Engineer: The target is bacterial CTP synthase (glutamine hydrolyzing): MKKSRNDVKGQWRTSIALDESNYKEVLKNSQGILVPGGFGKRGIEGMMLASRYARENDIPYLGICLGMQIATISIARDLLNWSDADSTEFNKNTTHPIFDYIKGIDRDNIGGTLRLGTMVTKLEKNSLVSKLYNSDIVLERHRHRYEFNNEYKKDLESVGLRFSGIYEEKNLVEVVEMPSLKFFVASQFHPEFTSRPNKPTPLFKGFIKAIVENNK

The starting minibinder is: EILRHLFTFEDEDGEEYDVYLESEDEDEPPFGFEDEDGEPVVVVVRAEGNTLYYTPVPAFRRR

Folding the sequences together gives this model.
Amino acid sequence: MKKSRNDVKGQWRTSIALDESNYKEVLKNSQGILVPGGFGKRGIEGMMLASRYARENDIPYLGICLGMQIATISIARDLLNWSDADSTEFNKNTTHPIFDYIKGIDRDNIGGTLRLGTMVTKLEKNSLVSKLYNSDIVLERHRHRYEFNNEYKKDLESVGLRFSGIYEEKNLVEVVEMPSLKFFVASQFHPEFTSRPNKPTPLFKGFIKAIVENNK
Amino acid sequence: EILRHLFTFEDEDGEEYDVYLESEDEDEPPFGFEDEDGEPVVVVVRAEGNTLYYTPVPAFRRR
Repeated sequence: MKKSRNDVKGQWRTSIALDESNYKEVLKNSQGILVPGGFGKRGIEGMMLASRYARENDIPYLGICLGMQIATISIARDLLNWSDADSTEFNKNTTHPIFDYIKGIDRDNIGGTLRLGTMVTKLEKNSLVSKLYNSDIVLERHRHRYEFNNEYKKDLESVGLRFSGIYEEKNLVEVVEMPSLKFFVASQFHPEFTSRPNKPTPLFKGFIKAIVENNK
Repeated sequence: EILRHLFTFEDEDGEEYDVYLESEDEDEPPFGFEDEDGEPVVVVVRAEGNTLYYTPVPAFRRR
């Protein structure tokens, strides 16, 4: 077996990027996996491999913006056998557009009172995220134009995905969870963690506590 | 390697948690949730007690 500095320390090395041949080895000592936001199609396949690894090994997972799309598409491909499932941002010709462009939605200007892109997300009662926030409402920042396609909601529920956060004004999915796993959570909205470095949002607190608890 | 402290928090039981970003140089972009112009990454996390280390892993090989 080939050894790298990732294997010895469990640390990232800039010369080793995730791919089909290496992802299990690169990630084998991971105690949590975070897929942050981004855009464009560079690295999507590597991110999906990381999301798959977390799901298959019950490693705490937190996906932010793009990370929610990655997790959801990975589930569709792996658990529904929709091998071309995708966002139309990345594959316009997909026969399973899990995420698609929603014409006429301007989330930066919704309500006028949310000028900074803050949106009211309704959380499903008794969901993991509603317990983390101790609330049925979240006010967090959003910036995206491709949304979950509600046509696929029932299919994804049938394989264990829970749609636990909804922007009700436009019926847009904002939070997903897999309740069968210890911690598998993703949101379209951006927790304000970098603007308050000593006051992380409840999502990051829950993610960290799940990692520490799982490490016992 | 360079450790950058990201945040500390105390939970409801009084347990304190520290989170660090591991990076290989000082010029690495600030860690955030939008990496529009940066390297596409996955963040691998490991824990030693209540101290956590975030380590970026490339999802795409830059040239």

All structures here, and all verdicts on whether binding rises, falls or holds, are computed rather than measured.

What does V19L/E39W/R61Q do to the binder?

Analyst: Originally, V19 rests against target I208, R61 grazes target A17, and E39 has no lasting partner. Predicted binding is about the same, so the starting design remains the baseline. L19 adds target F204, W39 meets target R42 and Q61 hydrogen-bonds to target A17's backbone, all without net benefit.

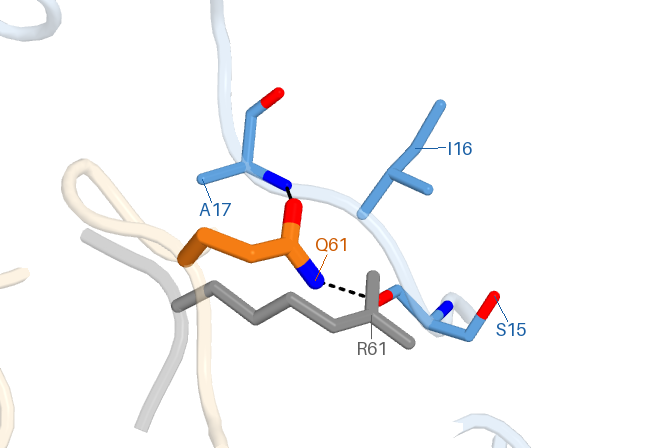
R61Q beside target S15, I16 and A17, with the old side chain gray, the new one orange and target residues blue. In every panel, a dashed line is a polar contact in that particular model; the text goes by what most predictions agree on, which may be fewer bonds.

Engineer: And D11I/E12Q/V19Q?

Analyst: D11 and E12 form salt bridges with target K209, while V19 contacts target I208. Predicted binding is far weaker. The binder shifts, I11 meets target P197, and neither glutamine finds a steady partner. Losing both charge pairing and a hydrophobic contact probably explains it.

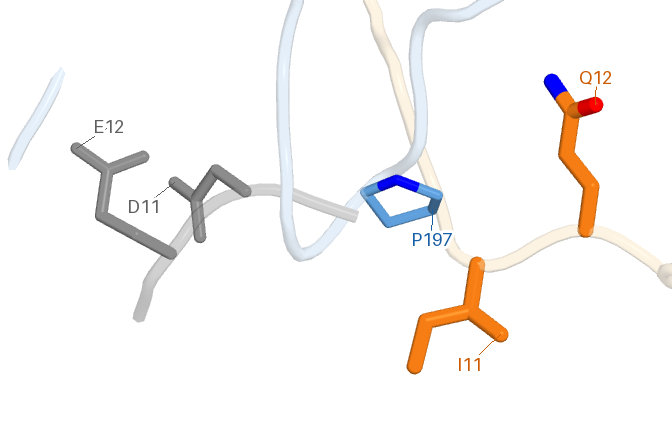
D11I/E12Q near target P197, with the old binder overlaid on the new pose.

Engineer: What about E1R/F9L/R62N?

Analyst: E1 pairs with target R13, F9 lies against target P200, K205 and I208, and R62 is free. The set is predicted to be harmless. The salt bridge goes, but leucine keeps F9's partners, suggesting they do not require a ring.

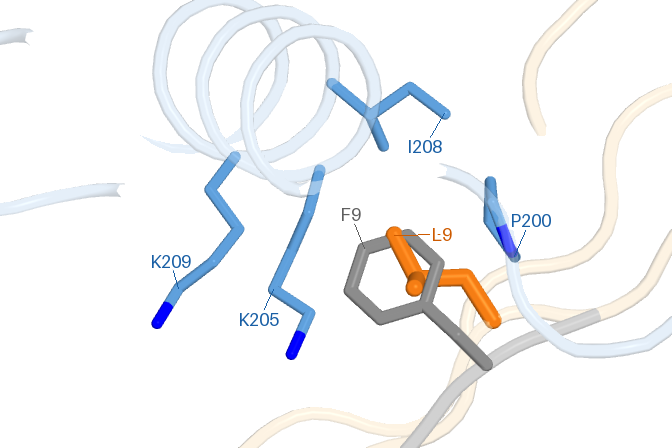
F9L among target P200, K205, I208 and K209.

Engineer: How does E34L/D35N/F60G fare?

Analyst: Of these loop residues, only F60 engages the target, at R42. Predicted binding hardly moves. G60 brushes target A17 and G43 and the others stay unengaged, so the phenyl ring seems dispensable.

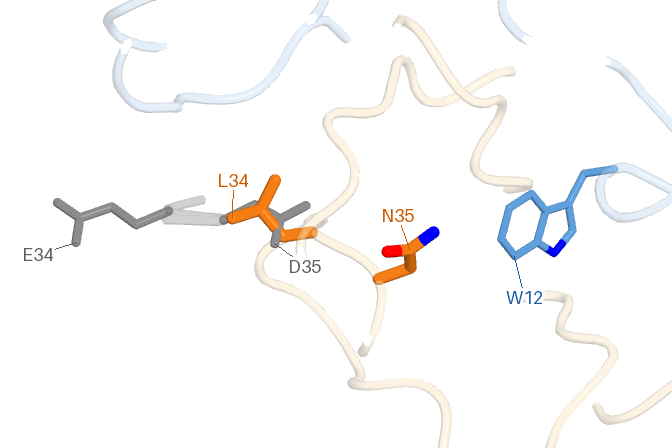
E34L/D35N and target W12, with the old binder overlaid on the new pose.

Engineer: What happens with E1Q/E39M/T55A?

Analyst: E1 bridges to target R13, T55 touches target W12, and E39 is free. The variant comes out level in the prediction. Both contacts disappear, so they may matter little, though a new salt bridge from binder R61 to target D19 could compensate.

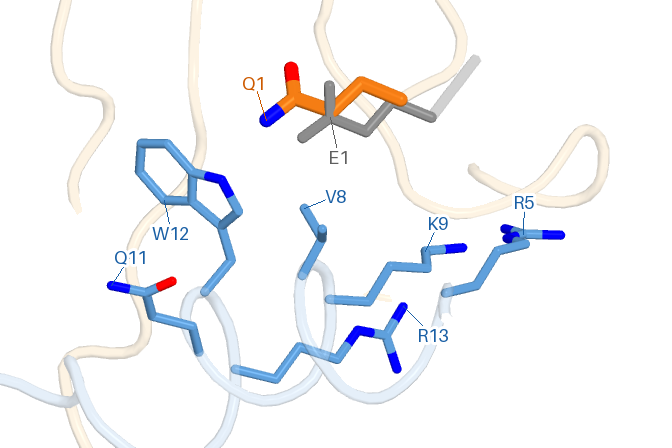
E1Q near target V8, W12 and R13.

Engineer: And E24D/E36K/R46A?

Analyst: E24 pairs with target R13, R46 skims target Q31, and E36 has no partner. Expected binding is similar. The shorter D24 loses the salt bridge while A46 settles against target V8 and W12, perhaps an even trade.

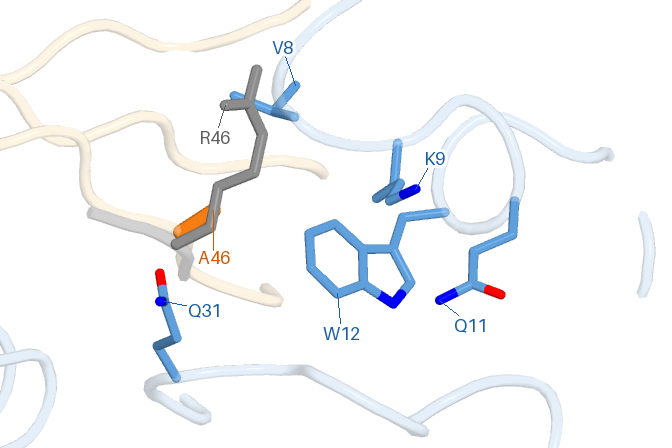
R46A near target V8, W12 and Q31.

Engineer: What does L6K/G32A/V45E do?

Analyst: L6 and G32 lightly touch target P197 and P36, respectively. V45 makes backbone hydrogen bonds with target Q31 and G32 and nestles against target F207 and I211. This is expected to be a far weaker binder. It cannot be placed reliably, so its contacts are unknown. Burying glutamate in a hydrophobic patch is a plausible cause, though the other substitutions may contribute.

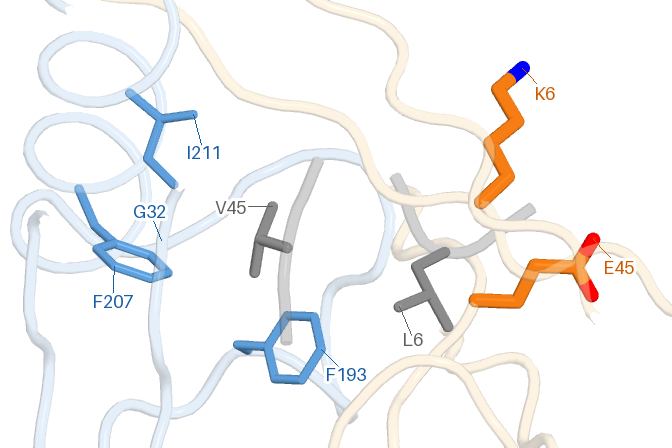
V45E/L6K overlaid on the earlier pose, with target G32, F193, F207 and I211.

Engineer: How about E1Q/E24N/Y54S?

Analyst: Both glutamates pair with target R13, and Y54 just reaches target L34, F204, F207 and I208. Predicted binding is essentially unchanged. The amides only graze R13 and S54 loses touch, suggesting these contacts contribute little.

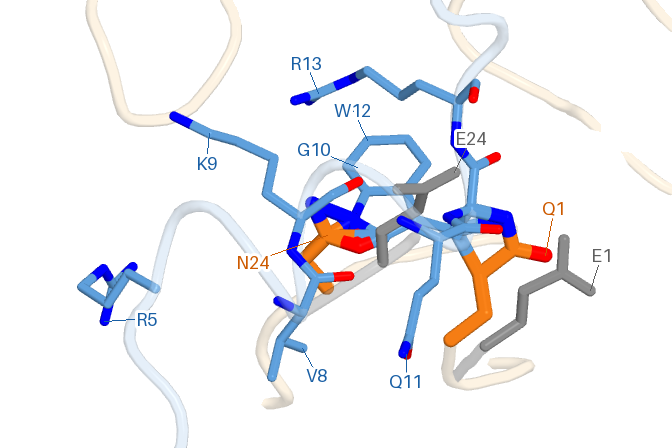
E24N/E1Q near target W12 and R13.

Engineer: And V44A/L52P/P58L?

Analyst: V44 contacts target S30, and L52 sits against target I208, I211 and V212. P58 lies on target I16 and A17 and bonds to target L18's backbone. The variant comes out far behind in the prediction, with no dependable placement. Proline lacks a backbone NH and may disrupt the strand at position 52, but this trial cannot separate the causes.

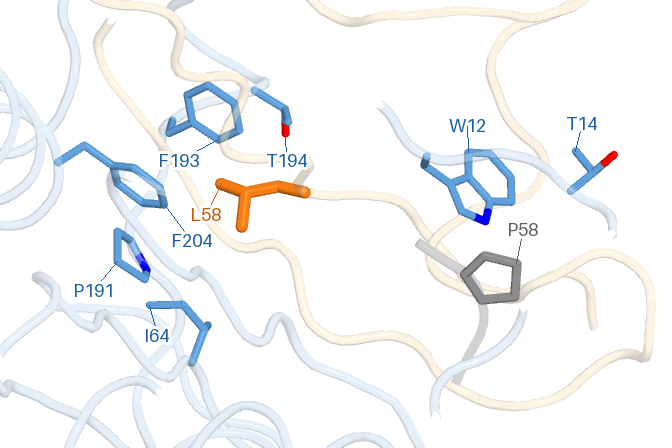
P58L overlaid on the earlier pose, with target W12, T14 and F193.

Engineer: What about V43Y/F60A/R61P?

Analyst: V43 contacts target L34 and pairs with its backbone, F60 leans on target R42, and R61 grazes target A17. Predicted binding is stronger, making this the baseline. In a shifted pose, Y43 keeps valine's interactions and adds target P36. A60 still touches R42, while P61 rests on A17 and hydrogen-bonds to R42 through its backbone. Broader packing and a stiffer tail may both help.

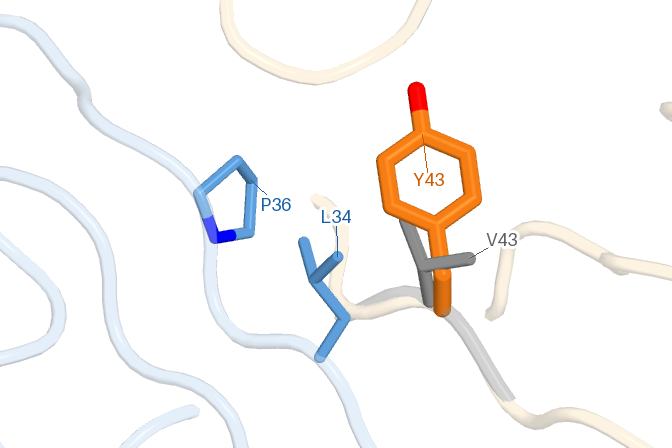
V43Y beside target L34 and P36.

Engineer: From that baseline, what does Y17E/E22H/V45L do?

Analyst: Y17 covers target I208, K209 and V212, V45 faces target F207 and I211, and E22 is free. The set is predicted to be harmful. The pose moves, L45 retains valine's contacts, and E17 bridges to target K216. That bridge probably cannot replace tyrosine's packing, although leucine's bulk could also matter.

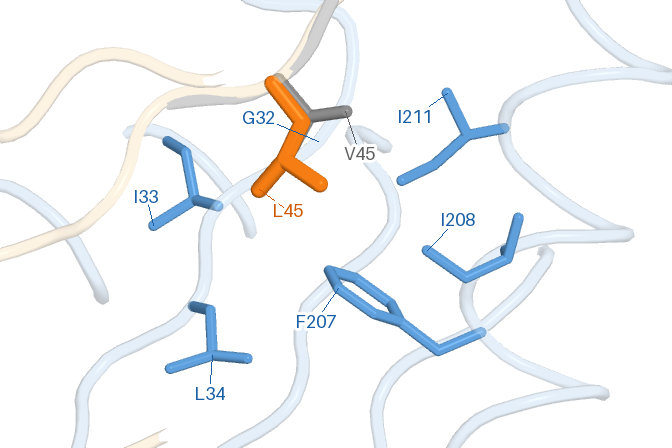
V45L among target G32, F207 and I211.

Engineer: And L6I/E34Y/R46E?

Analyst: L6 skims target P197, R46 skims target Q31, and E34 is unengaged. The prediction is roughly a tie. Y34 meets target P36, and E46 forms salt bridges with target R5 and R13. The contacts do not explain why nothing is gained.

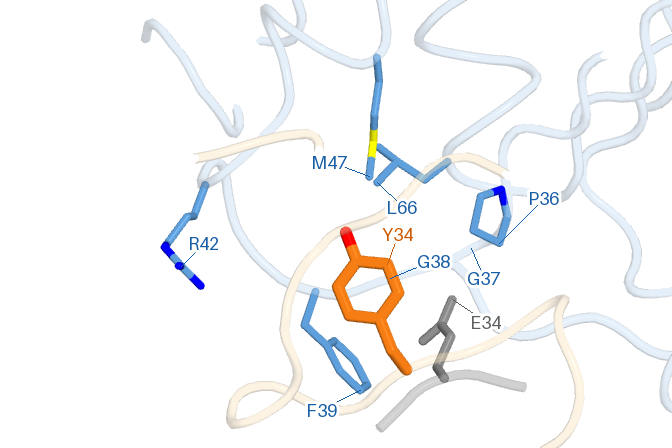
E34Y near target P36, G37 and G38.

Engineer: How does V45A/E48D/R62K fare?

Analyst: V45 fits against target F207 and I211, R62 brushes target R42, and E48 has no partner. Predicted binding holds about steady. A45 loses those hydrophobic contacts but keeps the backbone bonds to target Q31 and G32, so strand pairing may matter more than size here.

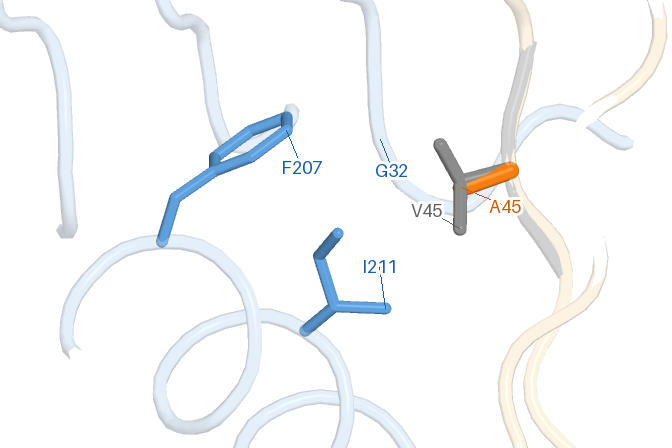
V45A beside target G32, F207 and I211.

Engineer: What happens with E1L/D11E/V44F?

Analyst: E1 is free in this baseline, D11 pairs with target K209, and V44 touches target S30. The substitutions are predicted to be harmless. L1 reaches target T14, E11 bridges target K205 and K209, and F44 spreads over target R13, L27, N29 and S30. These additions may be too exposed to contribute much.

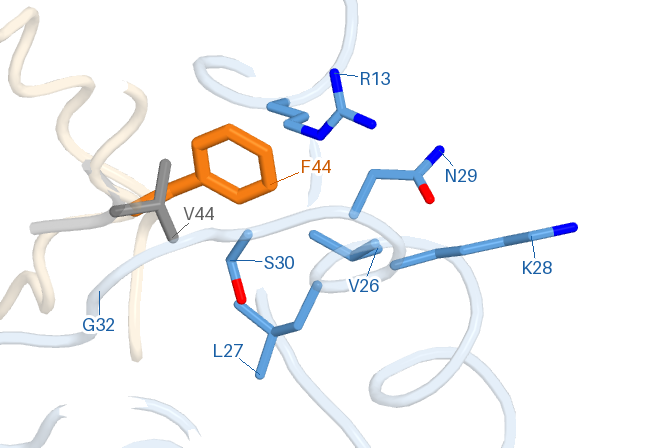
V44F near target R13, L27, N29 and S30.

Engineer: And E12D/R46L/V57E?

Analyst: E12 pairs with target K209, R46 grazes target Q31, and V57 presses against target L18. Predicted binding is far weaker. The binder shifts, L46 meets target S30, and E57 loses L18. D12 keeps its bridge but approaches the negative target E213. Lost hydrophobic packing and charge repulsion are both plausible causes.

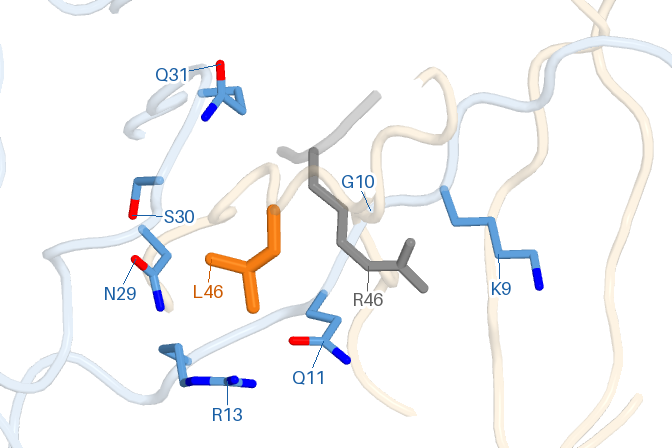
R46L near target N29, S30 and Q31.

Engineer: What about F9Y/F33S/P56Q?

Analyst: F9 contacts target P200, K205 and I208, while F33 and P56 have no steady partners in this baseline. The variant comes out ahead in the prediction and becomes the baseline. The pose shifts, placing Y9 along target K205, I208, K209 and V212, while binder D11 switches from target K209 to K216. S33 brushes target P36 through G38, and Q56 stays free. A better fit along the helix may be responsible, but no substitution is isolated.

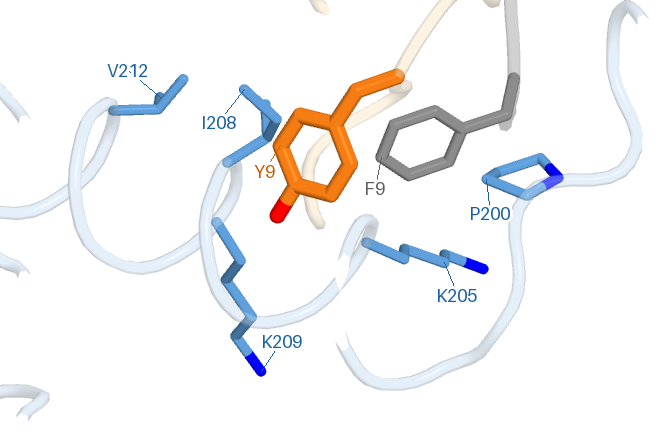
F9Y among target P200, K205, I208, K209 and V212.

Engineer: Which design is best overall?

Analyst: The one carrying V43Y/F60A/R61P and F9Y/F33S/P56Q. It has a confidently modelled interface and is expected to be a stronger binder than the start: EILRHLFTYEDEDGEEYDVYLESEDEDEPPFGSEDEDGEPVVYVVRAEGNTLYYTQVPAAPRR

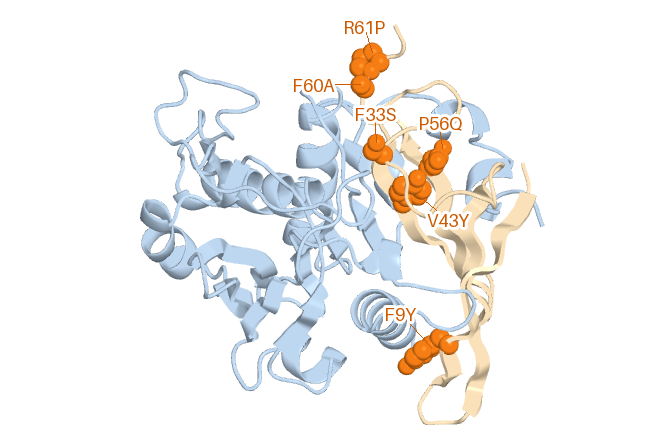
The final complex, with the target pale blue, the binder pale orange and side chains that differ from the start as orange spheres.

Engineer: What does this target want from a binder?

Analyst: The predictions favor a strand that pairs with the backbone of target Q31, G32 and L34 through binder positions 43 and 45. Tyrosine suits 43, and valine or alanine suits 45. Binder F7, Y9, Y17, V19, L52 and Y54 supply aromatic and aliphatic cover for the target helix around I208 and V212, with acidic residues at binder 11 and 12 near its lysines. Binder V57 and P58 hold target L18, while compact A60 and P61 meet target R42.

The predictions disfavor sets that put charge at binder 17, 45 or 57, place proline at 52, or remove the acids at 11 and 12 while making 19 polar. Each assignment is an inference, because the substitutions come in groups. Salt bridges to target R13 appear optional, and extra peripheral contacts seem to count for less than preserving the strand pairing and hydrophobic cover.